# Replacements in a Helical Minibinder Against a DUF1640 Domain-Containing Protein from Bacillus

Target, a DUF1640 domain-containing protein from Bacillus: MEELLKQILTGQDEIRHEIGNMKNEVSEVKTELASVKTEVTAVKKGLGSVKTELKSEISAVKTELKSEILEVKEVVRRIELSRPQDIVALLERMNKNLENKTEVLNKRVFNVEVEIERLKQQ

Starting binder, the first running best: STKEKIKRLVKQIFKKLAIMPLLYYILFYYKSKTGEEKKKVKKFYKKQIKLIERAIKEFLKEVD

The two are predicted to dock like this:
């Protein structure tokens, strides 16, 4: 148990480092977006519908991420009640599901970055 | 060993859970049009990271 806790602490440090690296990427995207915004500002007027859509998307993501966190907590709760191989099987399914979701999100982010670059070249 | 596999899987799961809010932050930032919307996106991101940090701390307290 003490070794597991040490591994989890190491994982926390790695997660914080990755977040820091990705924050730098977000800053770069922000700078590029500001440049594109200057070029495109006057024509876009669907402000009400865009505002409602963004709020809806944020709410859906909050629900999804909360669900994933609750799933991890449930697995942790079952550790004392379940055989180790049953816990491994649950964790493998959760890990694969999150891997797939992360890959989809990475593709969406990549497409946004390509679109920003395309708009900069216009 | 089974204990080592559990540790590896838990680490990988939390890493992915922390990365997802960052990727959503980028997507929502691109969609936001005003400074007020950008503040809401940043607040969303900070809240999600805090929830994940809490979940990690709760897991670490599972000493027995």
């Amino acid at each position: 148990m003490e070794e597991l806790l040490k591994q989890i602490l190491t994982g926390q440090d790695e997660i914080r480092h990755e977040i820091g690296n990705m924050k730098n990427e977000v800053s770069e995207v922000k700078t590029e977006l500001a440049s594109v915004k200057t070029e495109v500002t006057a024509v876009k007027k669907g402000l009400g519908s865009v505002k409602t859509e963004l709020k809806s998307e944020i709410s859906a993501v909050k629900t999804e991420l909360k669900s994933e966190i609750l799933e991890v907590k449930e697995v942790v709760r079952r550790i004392e009640l379940s055989r180790p191989q049953d816990i491994v099987a649950l964790l493998e399914r959760m890990n694969k599901n999150l891997e797939n979701k992360t890959e989809v999100l990475n593709k969406r982010v990549f497409n946004v970055e390509v679109e920003i670059e395309r708009l900069k070249q216009q | 060993s089974t204990k080592e596999k559990i540790k590896r899987l838990v680490k990988q799961i939390f890493k992915k859970l922390a990365i997802m809010p960052l990727l959503y932050y980028i997507l929502f930032y691109y969609k936001s049009k005003t400074g007020e919307e950008k503040k809401k996106v940043k607040k969303f991101y900070k809240k999600q990271i805090k929830l994940i940090e809490r979940a990690i701390k709760e897991f670490l307290k599972e000493v027995d």

The structures and binding outcomes described here were computed by a structure prediction model; none was measured.

1. The first round made four replacements in the binder: Thr2 to Gln, Tyr24 to Met, Tyr30 to Leu and Lys33 to Phe. Thr2 had packed on target Pro84, Tyr24 on Val61 and Leu105 with a hydrogen bond to Glu64, Tyr30 on Val112 and Ile116, and Lys33, in the loop, on Val50. The set was strongly disfavored by the calculation, and the running best stayed as it was. The model gave no dependable placement for the variant. Losing two aromatic residues, one of them hydrogen-bonded, may have contributed, but the four effects could not be separated.

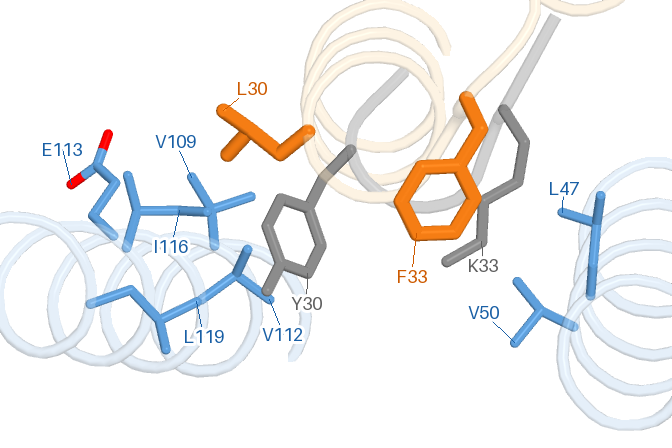
Close-up of Tyr30 to Leu and Lys33 to Phe, with the old side chains in gray, the new ones in orange and target residues, including Val50, Val112 and Ile116, in blue. Here and below, any dashes link polar atoms that lie close in one sampled model; the discussion ignores those that don't recur across predictions.

2. Val10 to Ile was a single replacement in the first helix, where Val10 had packed on target Leu91. Taken alone in the starting design, it was strongly disfavored by the calculation and was not kept. No reliable set of new contacts emerged. Both side chains are apolar and differ little in size, so the old contact did not explain so large an effect.

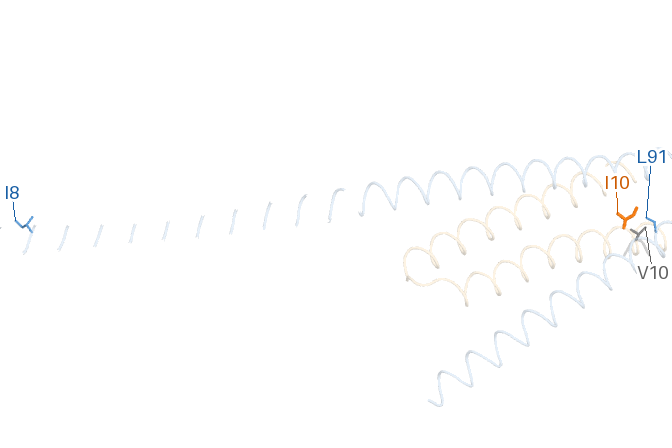
Close-up of Val10 to Ile beside target residues Ile8 and Leu91.

3. Lys16 to Glu reversed a charge in the middle of the first helix. Lys16 had formed a hydrogen bond to target Asn95 and packed on Leu98 and Glu99. The calculation strongly disfavored the change, leaving the running best in place. The new complex was not placed with confidence, but a likely reason was repulsion between the new negative charge and target Glu99.

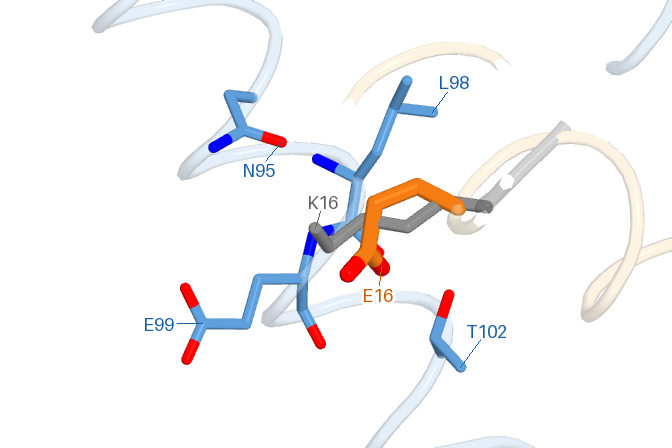
Close-up of Lys16 to Glu, laid onto the earlier design's pose, near target residues Asn95, Leu98 and Glu99.

4. Two replacements in the first helix came together: Lys11 to Arg and Leu23 to Pro. Lys11 had made only marginal contact with target Glu14, whereas Leu23 had packed on Leu105 and Val109. Strongly disfavored by the calculation, the pair was dropped. Its contacts could not be read with confidence. An added proline can disturb a helix, which may have mattered here, though neither replacement was isolated.

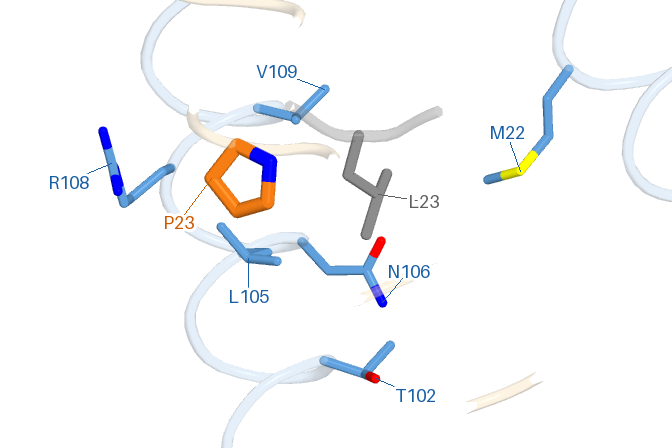
Close-up of Leu23 to Pro, laid onto the earlier design's pose, near target residues Leu105 and Val109.

5. Lys16 to Arg was paired with Phe28 to Glu. Lys16 again started from its hydrogen bond to Asn95 and its packing on Leu98 and Glu99; Phe28 had packed on target Leu54, Glu57, Ile58 and Val61. The pair was strongly disfavored by the calculation, so both original residues remained. No trustworthy pose was available. Arginine kept the positive charge at position 16, while glutamate put a negative one near Glu57 and several apolar residues. That may have been costly, but the pair did not show which change was responsible.

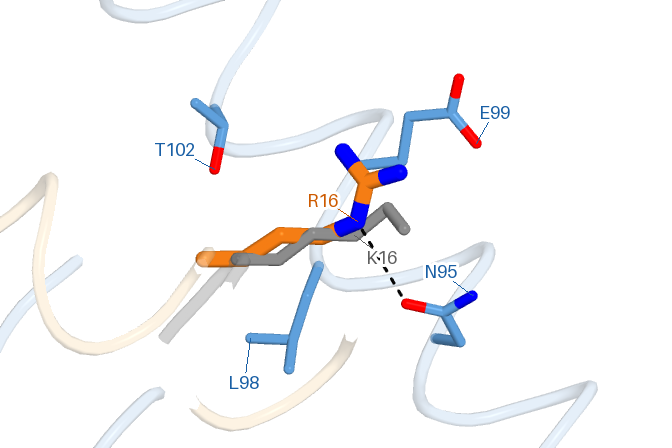
Close-up of Lys16 to Arg near target residues Asn95, Leu98 and Glu99.

6. Phe59 to Asp altered the second helix near its end. Phe59 had packed on target Ile8 and Val76. By the calculation this single replacement was strongly disfavored, and Phe59 was retained. The variant's position on the target was uncertain. The probable cause was the exchange of a large apolar ring for a small charged group beside apolar target residues.

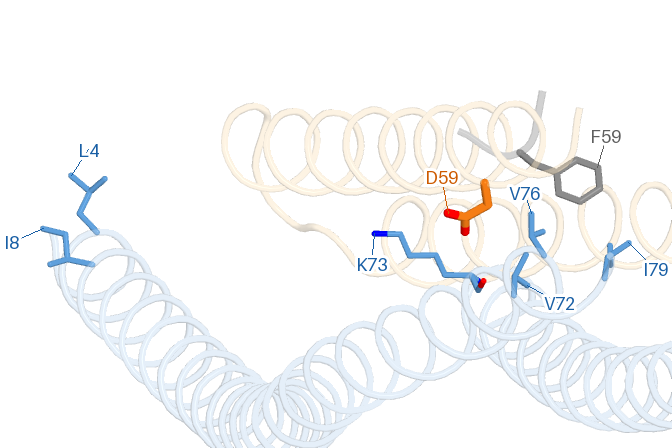
Close-up of Phe59 to Asp near target residues Ile8, Val72 and Val76.

7. Leu27 to Trp placed a much larger side chain in the first helix, where leucine had packed on target Arg108 and Val109. The calculation strongly disfavored it, and the running best did not change. With no firm pose to inspect, the reason remained tentative: tryptophan may have been too bulky for this site.

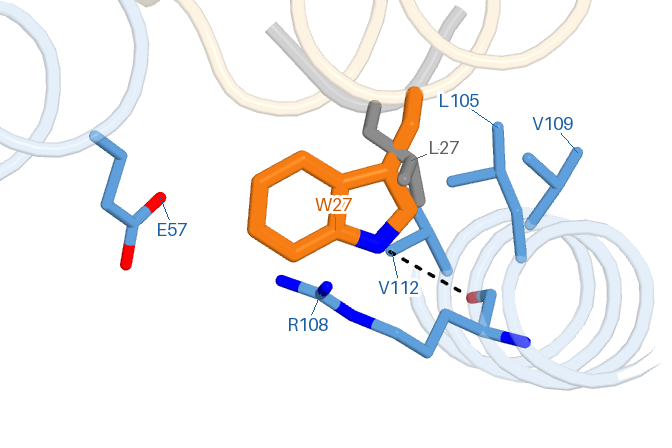
Close-up of Leu27 to Trp near target residues Arg108 and Val109.

8. Ser32 to Ala, in the loop, was combined with Glu37 to Leu, at the start of the second helix. Ser32 had only grazed target Leu54; Glu37 had packed on the same residue. The pair was strongly favored by the calculation and was carried forward as the new running best. Ala32 still made only slight contact with Leu54, while Leu37 packed on both Lys51 and Leu54. The pose shifted, and Leu9 lost its packing on Asn95. An apolar residue at position 37 probably suited Leu54 better than a charged one, although the contribution of Ala32 was not isolated.

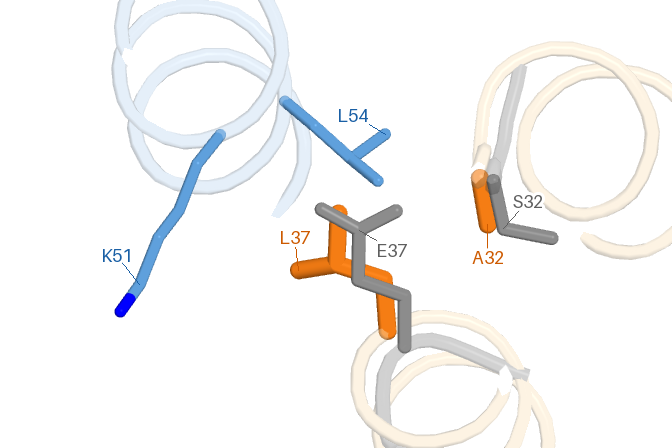
Close-up of Glu37 to Leu and Ser32 to Ala near target residues Lys51 and Leu54.

9. Phe28 to Tyr kept an aromatic ring but added a hydroxyl group. Phe28 had packed on target Leu54, Glu57, Ile58 and Val61. This lone replacement was strongly disfavored by the calculation, and phenylalanine stayed. Tyr28 kept its contacts with Leu54, Glu57 and Val61 but lost Ile58; elsewhere, Met20 lost its packing on Lys101. The added polar group was probably unwelcome in a largely apolar setting.

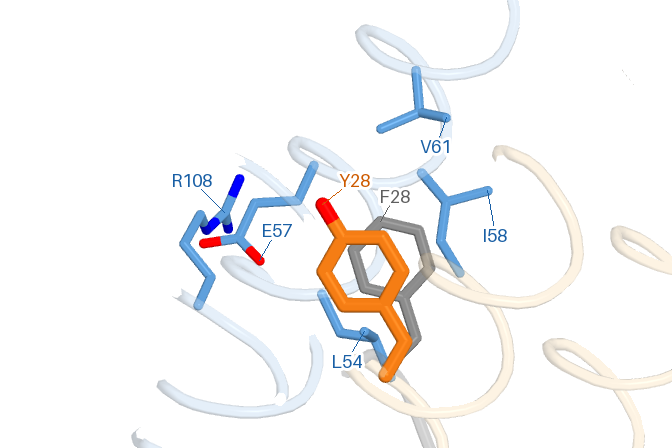
Close-up of Phe28 to Tyr near target residues Leu54, Glu57, Ile58 and Val61.

10. Four replacements were joined: Ile6 to Thr, Phe14 to Leu, Leu37 to Tyr and Glu58 to His. Ile6 had packed on target Ile87, Val88 and Leu91, Phe14 on Val72, and Leu37 on Lys51 and Leu54; Glu58 had formed a salt bridge with Lys73. The group was strongly disfavored by the calculation and was discarded. Its new contacts were unresolved. Reduced apolar packing and the loss of a negative charge opposite Lys73 were possible causes, but none was isolated.

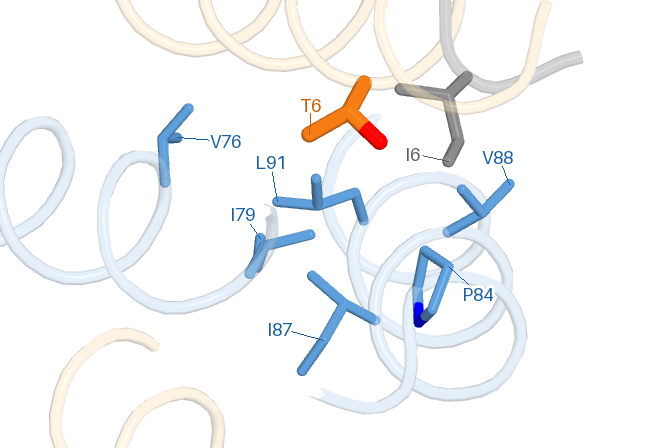
Close-up of Ile6 to Thr near target residues Ile87, Val88 and Leu91.

11. This round combined Lys5 to Arg, Ile13 to Phe, Leu27 to Tyr and Phe28 to Tyr, all in the first helix. Lys5 had packed on target Val88 and formed a salt bridge with Glu92; Ile13 had packed on Leu91, Asn95 and Leu98. Leu27 had met Arg108 and Val109, and Phe28 its group around Leu54 and Ile58. The calculation strongly disfavored the set, which was not adopted. The model settled on no clear pose. Phe28 to Tyr had already been disfavored alone, so it may have contributed; the other three remained unresolved.

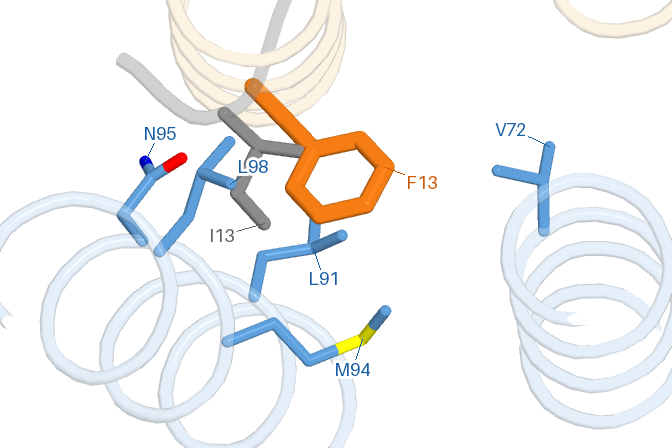
Close-up of Ile13 to Phe near target residues Leu91, Asn95 and Leu98.

12. Val41 to Glu changed a residue in the second helix that had made only light contact with target Leu54 and Ile58. Despite that modest starting point, the replacement was strongly disfavored by the calculation, and Val41 was kept. The resulting pose was not reliable. A charge facing two apolar residues was a plausible problem.

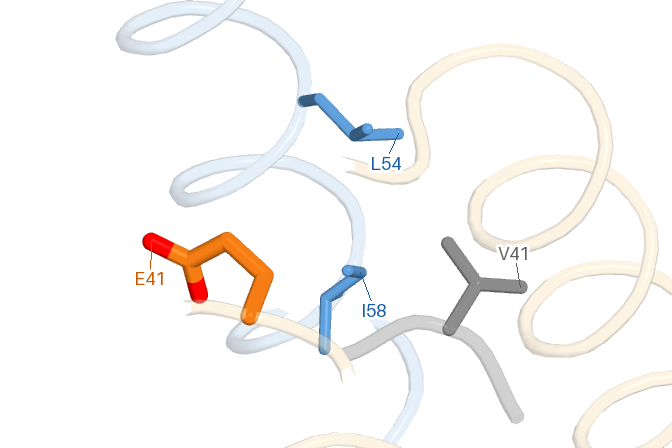
Close-up of Val41 to Glu, laid onto the earlier design's pose, near target residues Leu54 and Ile58.

13. Tyr24 to Thr, Leu27 to Phe, Phe28 to Tyr and Leu51 to Met were made together. Tyr24 had packed on target Val61 and Leu105 and hydrogen-bonded to Glu64; Leu27 had packed on Arg108 and Val109, and Phe28 on Leu54, Glu57, Ile58 and Val61. Leu51, in the second helix, had scarcely met Ile69. The combination was strongly disfavored by the calculation and went no further. Its interface could not be assigned. The smaller residue at position 24 and the tyrosine at 28 may both have hurt, but the set did not divide the blame.

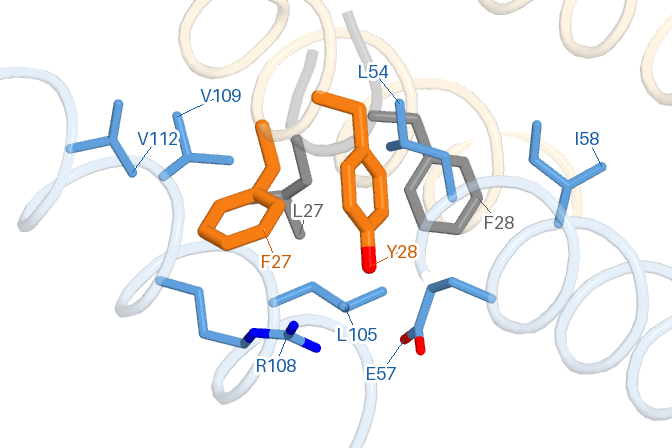
Close-up of Phe28 to Tyr and Leu27 to Phe near target residues Leu54, Ile58, Arg108 and Val109.

14. Thr2 to Tyr replaced a small residue near the start of the first helix, where threonine had packed on target Pro84. The single replacement was favored by the calculation, and Tyr2 entered the running best. It kept the contact with Pro84 and added Gln85 and Val88. The larger aromatic side chain probably offered more surface for packing.

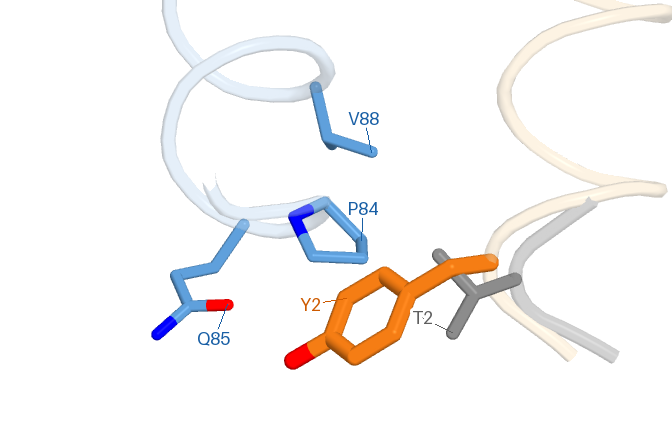
Close-up of Thr2 to Tyr near target residues Pro84, Gln85 and Val88.

15. Val10 to Ile returned, now with Pro21 to Asn, Leu27 to Ile and Leu51 to Ile. Val10 had packed on target Leu91 and Leu27 on Arg108 and Val109, while Pro21 and Leu51 had made only slight contact with Leu65 and Ile69 respectively. The group was favored by the calculation, and all four replacements were carried forward. Ile10 and Ile27 kept their predecessors' contacts, Ile51 still touched Ile69 lightly, and Asn21 had no steady target contact. Elsewhere, the backbone of Leu9 gained a hydrogen bond to Asn95, Ile13 gained packing on Val72, and Phe14 on Ile69. Tyr2 lost Gln85, Ile6 lost Val88, and Gln12 lost its hydrogen bond to Asn95. These mixed changes did not show which replacement helped.

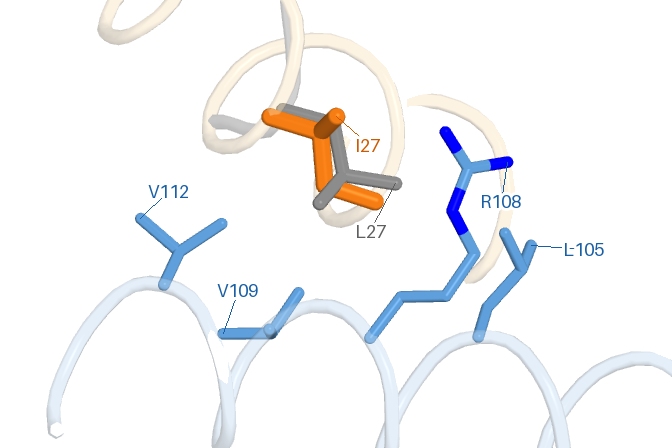
Close-up of Leu27 to Ile near target residues Arg108 and Val109.

16. Ile6 to Phe, Lys16 to Thr, Lys31 to Trp and Lys33 to Thr formed another set. Ile6 had packed on target Ile87 and Leu91; Lys16 had kept its hydrogen bond to Asn95 and its packing on Leu98 and Glu99. Lys31 had formed a salt bridge with Glu57, though it lay near the like charge of Arg108, and Lys33 had packed on Leu47 and Val50. The set was strongly disfavored by the calculation, and the running best stood. No confident contacts replaced the old ones. Loss of the positive charges near Glu57 and Glu99 may have contributed, but the changes were not separated.

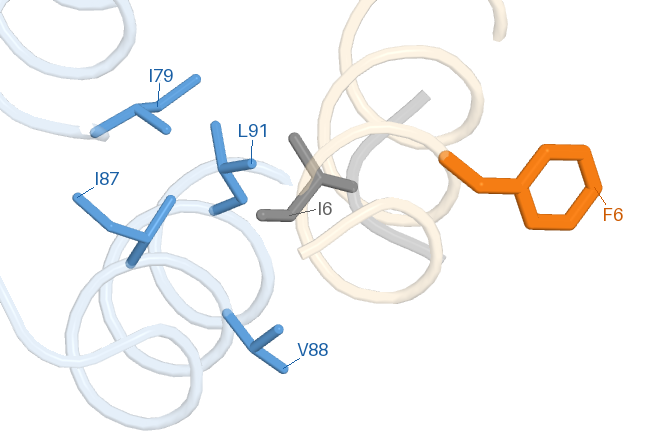
Close-up of Ile6 to Phe, laid onto the earlier design's pose, near target residues Ile87, Val88 and Leu91.

The overall best was therefore the design from round 15, which carried Tyr2, Ile10, Asn21, Ile27, Ala32, Leu37 and Ile51. The calculation strongly favored it over the starting design.

Final binder: SYKEKIKRLIKQIFKKLAIMNLLYYIIFYYKAKTGELKKKVKKFYKKQIKIIERAIKEFLKEVD

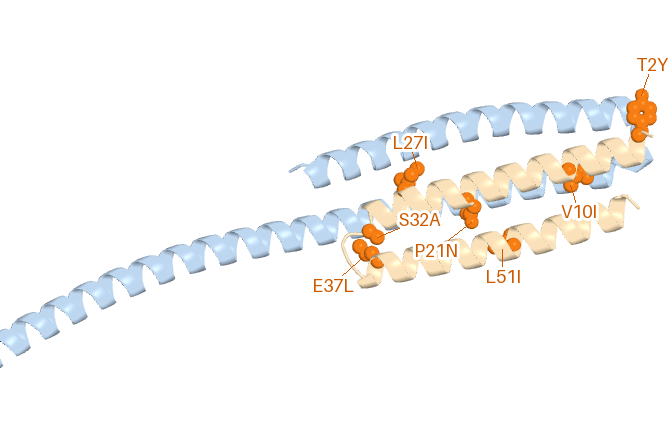
The whole final complex, with the target in pale blue, the binder in pale orange and the side chains that differ from the start as orange spheres.

What this target wanted, according to the predictions, was a mainly apolar binder surface with charges placed selectively. In the first helix, Phe28 was a central position: it packed among Leu54, Ile58 and Val61, and even tyrosine was disfavored there. Near the start of that helix, the predictions favored a large aromatic residue at position 2, against Pro84 and Val88. In the second helix, they favored keeping Phe59 beside Val72 and Val76, and avoiding a negative charge at position 59 or 41. Leucine at position 37 suited Lys51 and Leu54 in the model, though it arrived together with Ala32.

Position 27 called for a medium-sized apolar side chain against Arg108 and Val109. Leucine served there, and isoleucine was accepted within a favored group; tryptophan was disfavored alone, and phenylalanine and tyrosine only appeared in disfavored groups. Position 10 taught caution about context: isoleucine was disfavored alone in the starting design, yet belonged to a favored group later.

For charge, the predictions favored lysine at position 16, near Asn95 and Glu99, and clearly disfavored glutamate. Arginine and threonine there were never judged alone. Lys5 opposite Glu92 and Lys31 opposite Glu57 were sensible pairings to preserve, as was Tyr24 with its hydrogen bond to Glu64, but the changes at these positions came only in groups, so their individual importance remained uncertain.